# Editing a nanobody against a PqqD family protein

The target is a PqqD family protein from Candidatus Competibacteraceae: MIHKNSILIASNDQVSADLAPETSENMVVLSLADGIYYELKDVAARVWSLVQQPRPFQTVLDKILEEYDVDPARCENDLLALAEDLNRRGLLEITPNPASQASDFCKSQ

The starting binder is a 115-residue nanobody: QVQLQESGGGLVQAGGSLRLSCAASGSISRVIARTWYRQAPGKQREWVATMKPLGFLRYASSVEGRFTLSRDNAKNTVYLQMNSLKPEDTAVYYCNLEDPTGDYWGQGTQVTVSS

Here is the predicted structure of the unmutated complex.
Amino acid sequence: MIHKNSILIASNDQVSADLAPETSENMVVLSLADGIYYELKDVAARVWSLVQQPRPFQTVLDKILEEYDVDPARCENDLLALAEDLNRRGLLEITPNPASQASDFCKSQ
Amino acid sequence: QVQLQESGGGLVQAGGSLRLSCAASGSISRVIARTWYRQAPGKQREWVATMKPLGFLRYASSVEGRFTLSRDNAKNTVYLQMNSLKPEDTAVYYCNLEDPTGDYWGQGTQVTVSS
């Protein structure tokens, strides 16, 4: 389950290439675990570039909402689905933020 | 509620190219996925490629590097660019749209690749 403070980071088991450097809107990702190629275009390509360093989910979402003219609720749901898909395929690691987990637990609700 | 119209199929020699189109119309809520499948005579339907929101694309290994998905949001249309076609790509190609209410299918477009 992804929380706003969940940390997103690209897996080490891949290599990627930016096929459209001028726009950064087309990335190809090769999974080193299974040898499968994935293509990330548009917003997904930008998300991929953002998670090359560890970042909270909310930080990624906020950045996308600043850069693209999209409905916030739809974008959040789509970003959640994208992160889950990438994680399921071994391309993205998702870990709870320790500080957020402690804070959320103590605040309860 | 959703209607899908495929087009762009035809006869082409091996090594050639075709571009398939899948136009969507009607009451489309949230699109979960846009997918191409194909079915050759006497075979089961085979997954070809899927586009998910935000631009996450996947391809079957048999078409990887030769087929490319793209979209035109203004026309609510997805495209399948098929390059370096082989006789084994011969099939009826179907597009599918998944949203929260279910799956919607086009009628299919024939692609025939001669050797």
């Amino acid at each position: 389950m992804i929380h706003k403070n969940s940390i997103l980071i690209a897996s080490n088991d891949q290599v990627s290439a930016d096929l459209a450097p001028e726009t950064s809107e087309n990335m190809v990702v090769l999974s080193l675990a299974d040898g499968i190629y994935y293509e990330l275009k548009d917003v997904a390509a930008r998300v991929w570039s953002l998670v090359q360093q560890p970042r909270p989910f909310q930080t990624v979402l906020d950045k996308i909402l600043e850069e693209y003219d999209v409905d916030p609720a739809r974008c959040e749901n789509d970003l959640l689905a994208l992160a889950e898909d990438l994680n399921r395929r071994g391309l993205l690691e998702i870990t709870p933020n320790p500080a957020s987990q402690a804070s959320d637990f103590c605040k309860s609700q | 509620q959703v209607q899908l119209q495929e087009s762009g199929g035809g006869l082409v020699q091996a090594g050639g190219s075709l571009r398939l189109s899948c136009a969507a119309s009607g009451s489309i809520s949230r699109v979960i996925a846009r997918t191409w499948y194909r079915q050759a005579p006497g075979k089961q339907r085979e997954w070809v490629a899927t586009m998910k929101p935000l631009g996450f694309l996947r391809y079957a290994s048999s078409v990887e590097g030769r087929f490319t998905l793209s979209r035109d949001n203004a026309k609510n249309t997805v495209y399948l660019q098929m390059n370096s076609l082989k006789p084994e790509d011969t099939a009826v190609y179907y597009c599918n749209l998944e949203d929260p209410t279910g799956d919607y299918w086009g009628q299919g477009t024939q692609v025939t690749v001669s050797s």

Every structure and outcome here is a computed prediction, untested at the bench. Numbering is sequential along each chain, with no antibody scheme applied.

The nanobody's CDR2 lies along a target strand, where binder L57 and G55 form backbone hydrogen bonds with target E39 and K41. Binder L54 and F56 reach toward the neighboring helices, while binder K52 and R71 form salt bridges with target D85 and D42, respectively. Each mutant is built on the best design so far, the incumbent, and compared with it.

## L57->V

L57->V is worth a look, because it improves predicted binding. Valine keeps leucine's backbone bond with target E39 and its packing against E39 and K41. Elsewhere, binder K52 no longer sits near the like-charged target R89, and binder L69 loses a hydrogen bond to target K41. These contacts offer no clear explanation, though valine's preference for strands may help. This mutant becomes the incumbent.

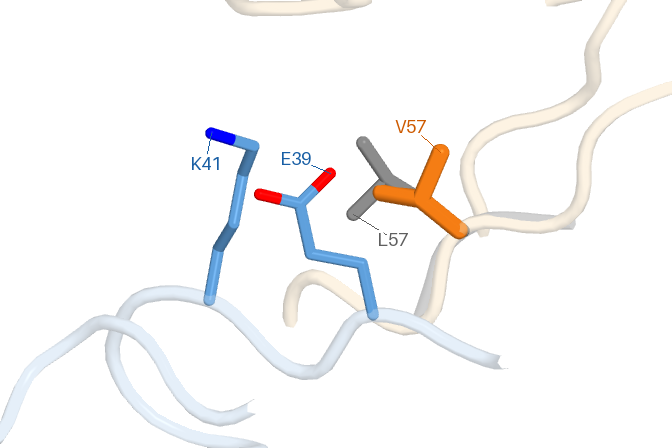
L57->V beside target E39 and K41, with the old side chain gray, the new one orange and target residues blue. Each close-up shows one of several predicted models, with close polar atoms joined by dashes; the discussion ignores those that don't recur across predictions.

## F56->L

Introduce F56->L and what you get is no real shift in predicted binding. Leucine still meets target Y38, L40, L82 and D85 but loses L86 and R89, and binder R58 also stops packing against R89. A smaller hydrophobic side chain apparently suffices in this setting. The incumbent keeps F56.

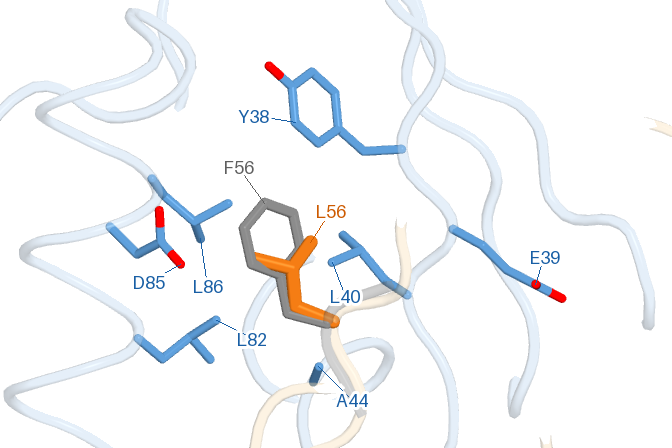
F56->L among target Y38, L40, L82, D85 and L86.

## S29->N, L54->F, G55->T and F56->W

S29->N, L54->F, G55->T and F56->W in the binder: likely a far poorer binder than the incumbent. The mutant cannot be placed reliably on the target. Binder L54 and G55 had bonded to the target backbone at V43, A44 and K41, and enlarging three consecutive residues may crowd that close approach.

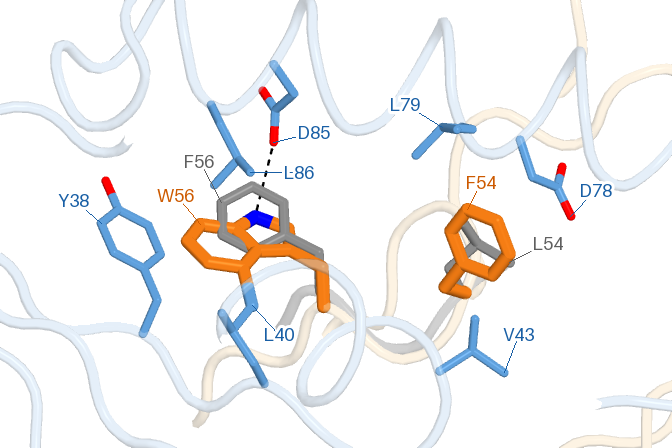
F56->W and L54->F near target Y38, L40, V43 and L79.

## R30->T, L54->M, F56->T and R58->K

Judged against the incumbent, the modelled hold of the R30->T, L54->M, F56->T and R58->K mutant is far looser. No trustworthy complex emerges. Small, polar threonine may fail to cover target L40, L82 and L86 as phenylalanine did, but the other edits could share the blame.

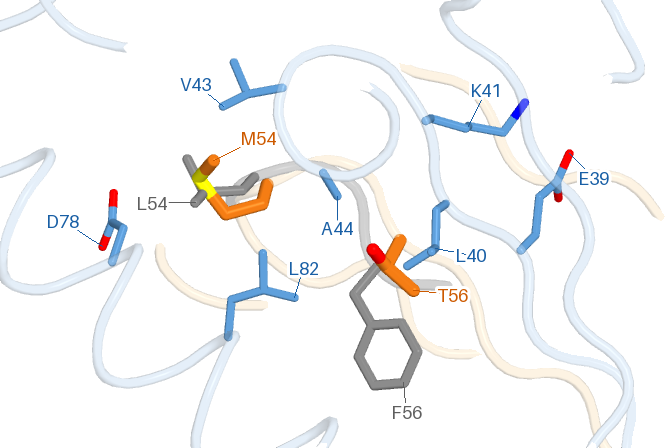
L54->M and F56->T, laid onto the incumbent's pose near target L40, V43 and L82.

## P53->I and F56->H

The pairing of P53->I and F56->H is worth a look, because it severely impairs predicted binding. Binder P53 had rested against target D78 and F56 against a leucine-rich patch; where their replacements sit is uncertain. Losing proline's rigidity, making the ring more polar, or both could be responsible.

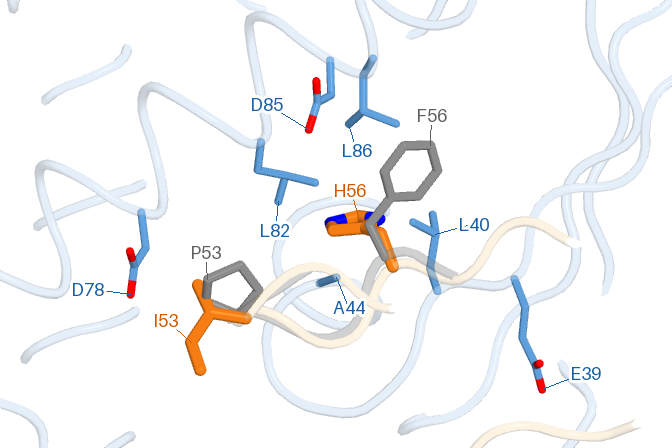
F56->H and P53->I, superimposed on the incumbent's pose by target L40, D78 and L82.

## K52->W, G55->D, V57->S and R58->H

Introduce K52->W, G55->D, V57->S and R58->H and what you get is a steep decline in expected binding. There is no dependable arrangement to inspect. Tryptophan cannot keep the salt bridge to target D85, and aspartate would bring negative charge near target E39 and D42, but no single cause is isolated.

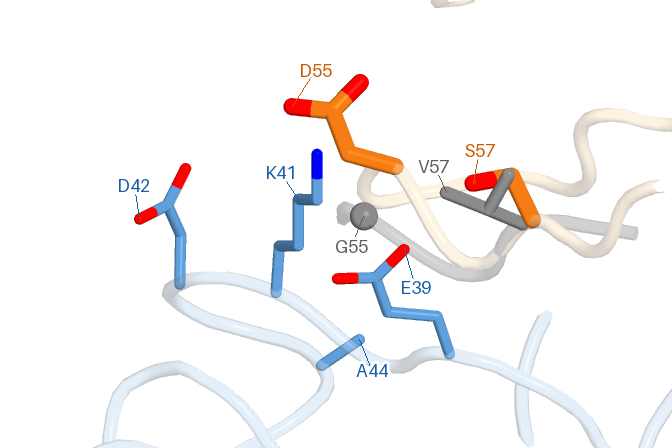
G55->D and V57->S alongside target E39, K41, D42 and A44.

## G55->Q

G55->Q in the binder: likely a far poorer binder than the incumbent. This edit alone leaves the docking unresolved. Glycine pairs its backbone with that of target K41, and the position may lack room for a side chain or need a bend that glycine adopts most easily.

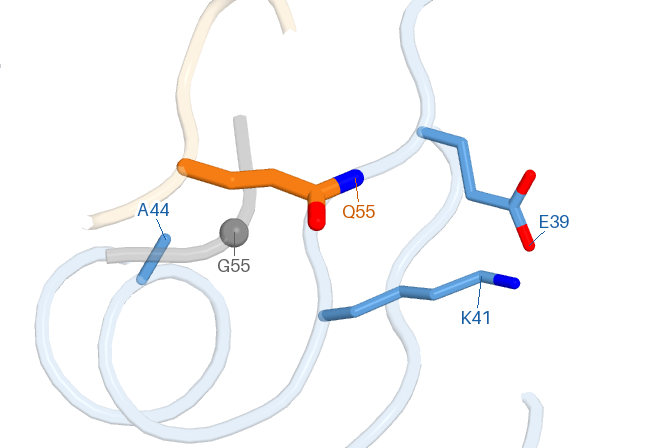
G55->Q next to target E39, K41 and A44.

## K52->E and R58->Q

Judged against the incumbent, the K52->E and R58->Q mutant's predicted hold is firmer. Glutamine preserves the packing on target Y38 and R89 while removing a positive charge beside R89. Glutamate, however, trades the salt bridge with target D85 for a like-charge pairing, which by itself would not explain a gain. Less positive charge around target R89 may outweigh that cost. Both edits carry forward.

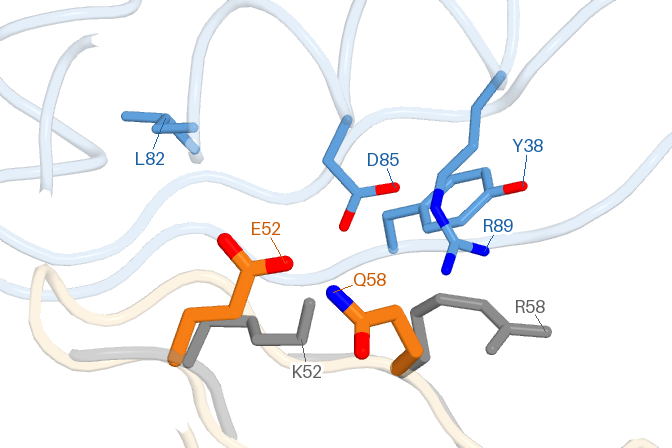
R58->Q and K52->E facing target Y38, L82, D85 and R89.

## R30->E, E52->V, L54->R and Q58->W

The set R30->E, E52->V, L54->R and Q58->W is worth a look, because it sharply impairs computed binding. No convincing bound structure results. Arginine would push a charge among target V43, A44, L79 and L82, a plausible penalty. Binder R30 also gives up its salt bridge with target D78, and these effects cannot be separated here.

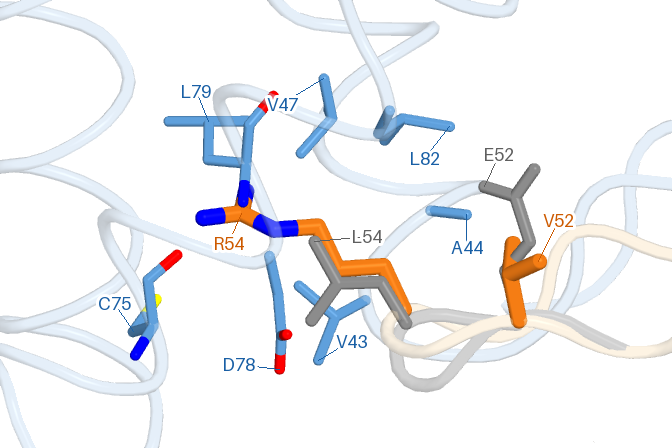
L54->R and E52->V, overlaid on the incumbent's pose near target V43, A44, L79 and L82.

## P53->G and Y59->F

Introduce P53->G and Y59->F and what you get is a large drop in predicted binding. The mutant's placement is uncertain. Phenylalanine lacks the hydroxyl that lets binder Y59 hydrogen-bond to target E39, while glycine may loosen the loop at target D78. Either could matter.

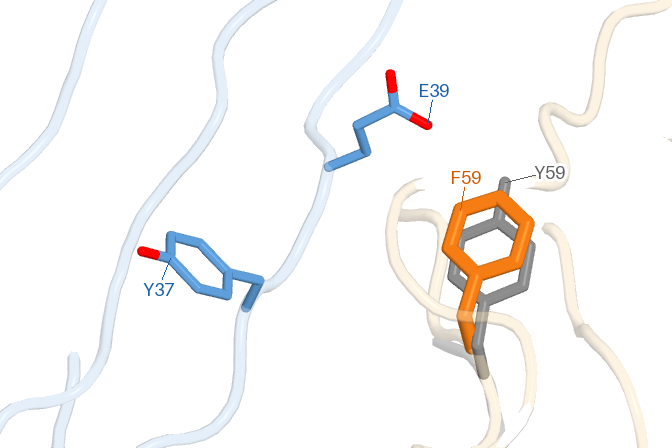
Y59->F beside target Y37 and E39.

## R30->G

R30->G in the binder: likely a better binder than the incumbent. This CDR1 position loses its salt bridge with target D78 and now only grazes R74, but neighboring binder V31 gains a backbone hydrogen bond to target R74. Removing the long, positive side chain may let the loop settle beside that arginine. The edit is kept.

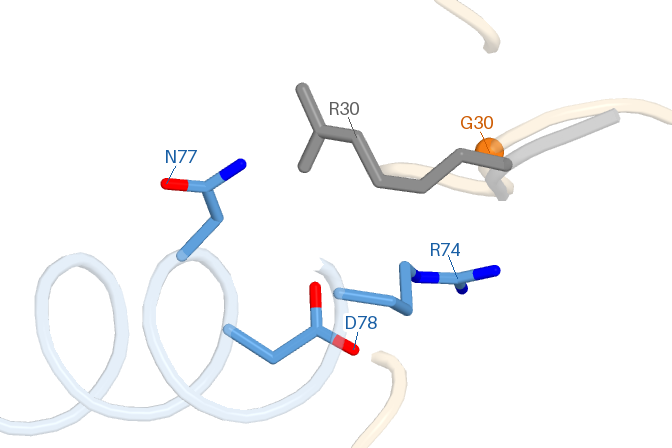
R30->G near target R74, N77 and D78.

## V31->I

Judged against the incumbent, the V31->I mutant's modelled hold is neither firmer nor looser. The backbone hydrogen bond to target R74 gives way to a glancing contact, suggesting that this bond is dispensable. The incumbent stands.

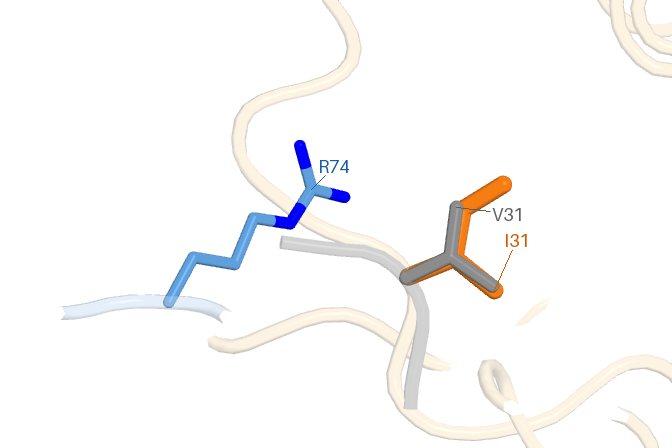
V31->I beside target R74.

## V31->I, E52->K, F56->L and V57->L

The combination of V31->I, E52->K, F56->L and V57->L is worth a look, because it greatly impairs predicted binding. Lysine regains the bridge to target D85 but lies near the positive R88 and R89. Binder L56 misses target Y38, L86 and R89, while positions 31 and 57 keep their contacts. Binder Q58 also loses its packing on target R89, and binder E64 its hydrogen bond to target Y37. Edits tolerated separately may prove costly in company.

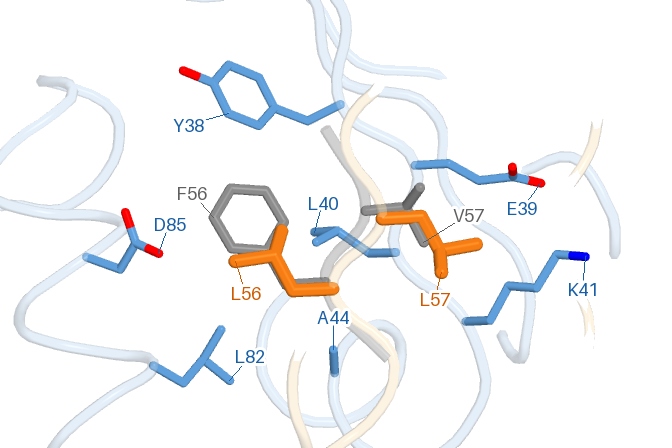
F56->L and V57->L against target Y38, E39, L40, K41 and L82.

## Q58->R and P100->D

Introduce Q58->R and P100->D and what you get is essentially unchanged predicted binding. Arginine still lies against target Y38 and R89, and its new salt bridge to D85 may be offset by repulsion from R89. Binder position 100, in CDR3, makes no lasting contact either way. The incumbent stays.

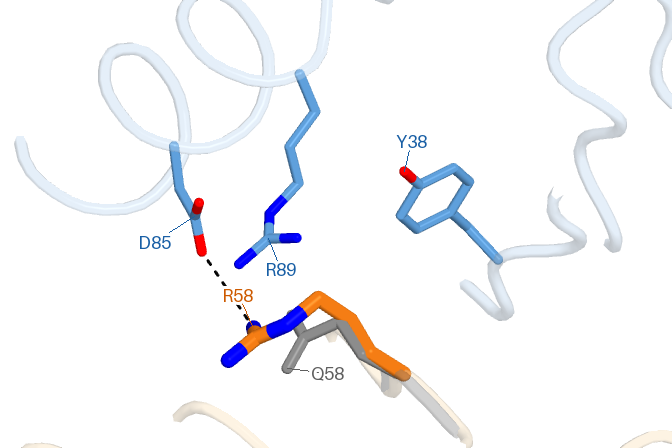
Q58->R among target Y38, D85 and R89.

## G30->E, V31->I, I32->K and P100->D

G30->E, V31->I, I32->K and P100->D in the binder: likely a better binder than the incumbent. Glutamate packs against target R74, which glycine only brushed. Binder position 31 loses its hydrogen bond to that arginine, and positions 32 and 100 still make no consistent contact. Attraction between the glutamate and arginine is a plausible contributor, though it is not isolated. All four edits carry forward.

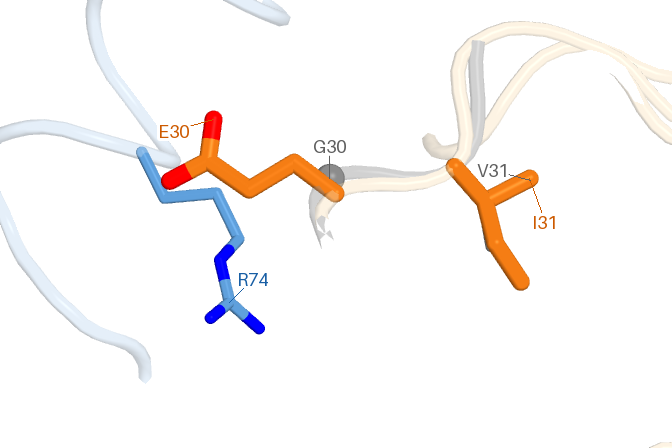
G30->E and V31->I next to target R74.

## E30->S and L54->D

Judged against the incumbent, the E30->S and L54->D mutant's expected hold is far looser. No reliable binding geometry appears. Aspartate would place a negative charge in a hydrophobic pocket beside the acidic target D78, which is probably costly. Serine also removes the opposite charge next to target R74.

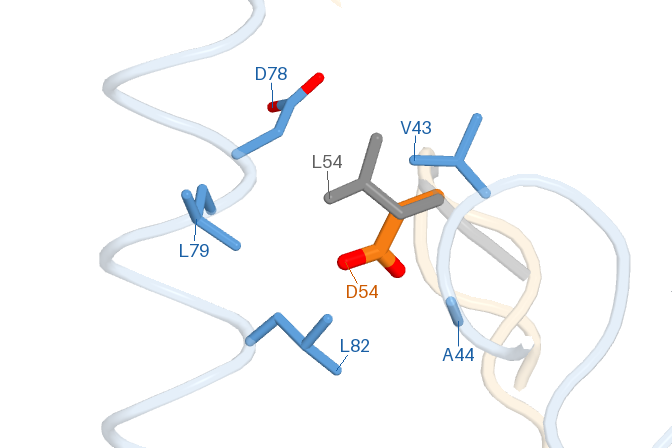
L54->D, laid onto the incumbent's pose among target V43, A44, D78, L79 and L82.

## P53->L

P53->L is worth a look, because it badly impairs modelled binding. Proline rested on target D78, whereas leucine only skims R74 and D78. Its neighbors suffer too: binder E52 stops packing on target D85, and binder L54 on target L79. Proline therefore seems to shape the loop for the residues on either side.

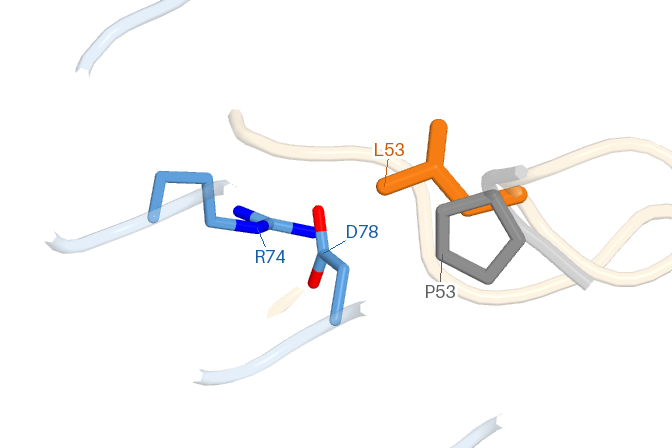
P53->L near target R74 and D78.

## The final design

The best design overall is the G30->E, V31->I, I32->K and P100->D mutant: QVQLQESGGGLVQAGGSLRLSCAASGSISEIKARTWYRQAPGKQREWVATMEPLGFVQYASSVEGRFTLSRDNAKNTVYLQMNSLKPEDTAVYYCNLEDDTGDYWGQGTQVTVSS

Relative to the start, it carries R30->E, V31->I, I32->K, K52->E, L57->V, R58->Q and P100->D. It is predicted to bind far better, and its interface is modelled with confidence.

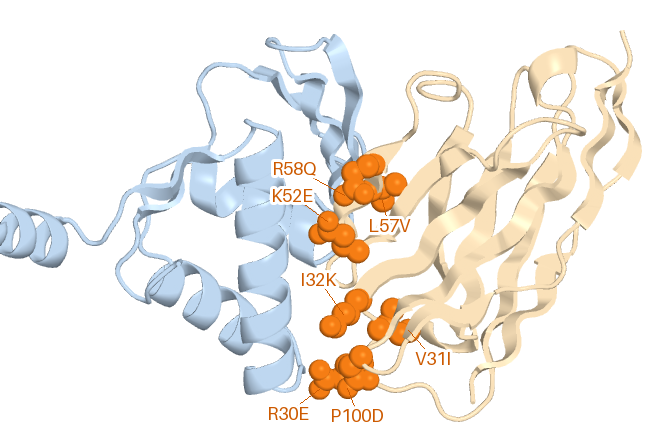
The final complex, with the target pale blue, the binder pale orange and side chains that differ from the start as orange spheres.

## What this target wants

The predictions favor a CDR2 that pairs with the target's strand and sets hydrophobic side chains against its helices. In the binder, that means rigid P53, tiny G55 and branched V57, with L54 nestled among target V43, A44, L79 and L82. Binder F56 covers target Y38, L40, L82 and L86; leucine passes there as a lone edit but belongs to one much poorer combination. Binder Y59, E64 and R71 add polar links to target E39, Y37 and D42, respectively.

Around that core, the predictions lean toward less positive charge facing the target's arginines. Binder E52 with Q58 is favored, though arginine at 58 appears tolerable, and the better designs carry glycine or glutamate at binder position 30, near target R74.

They argue against replacing binder P53 or G55. Charged residues at binder position 54, polar ones at 56 and loss of the Y59 hydroxyl also look risky, although those warnings rest only on mutants with several edits.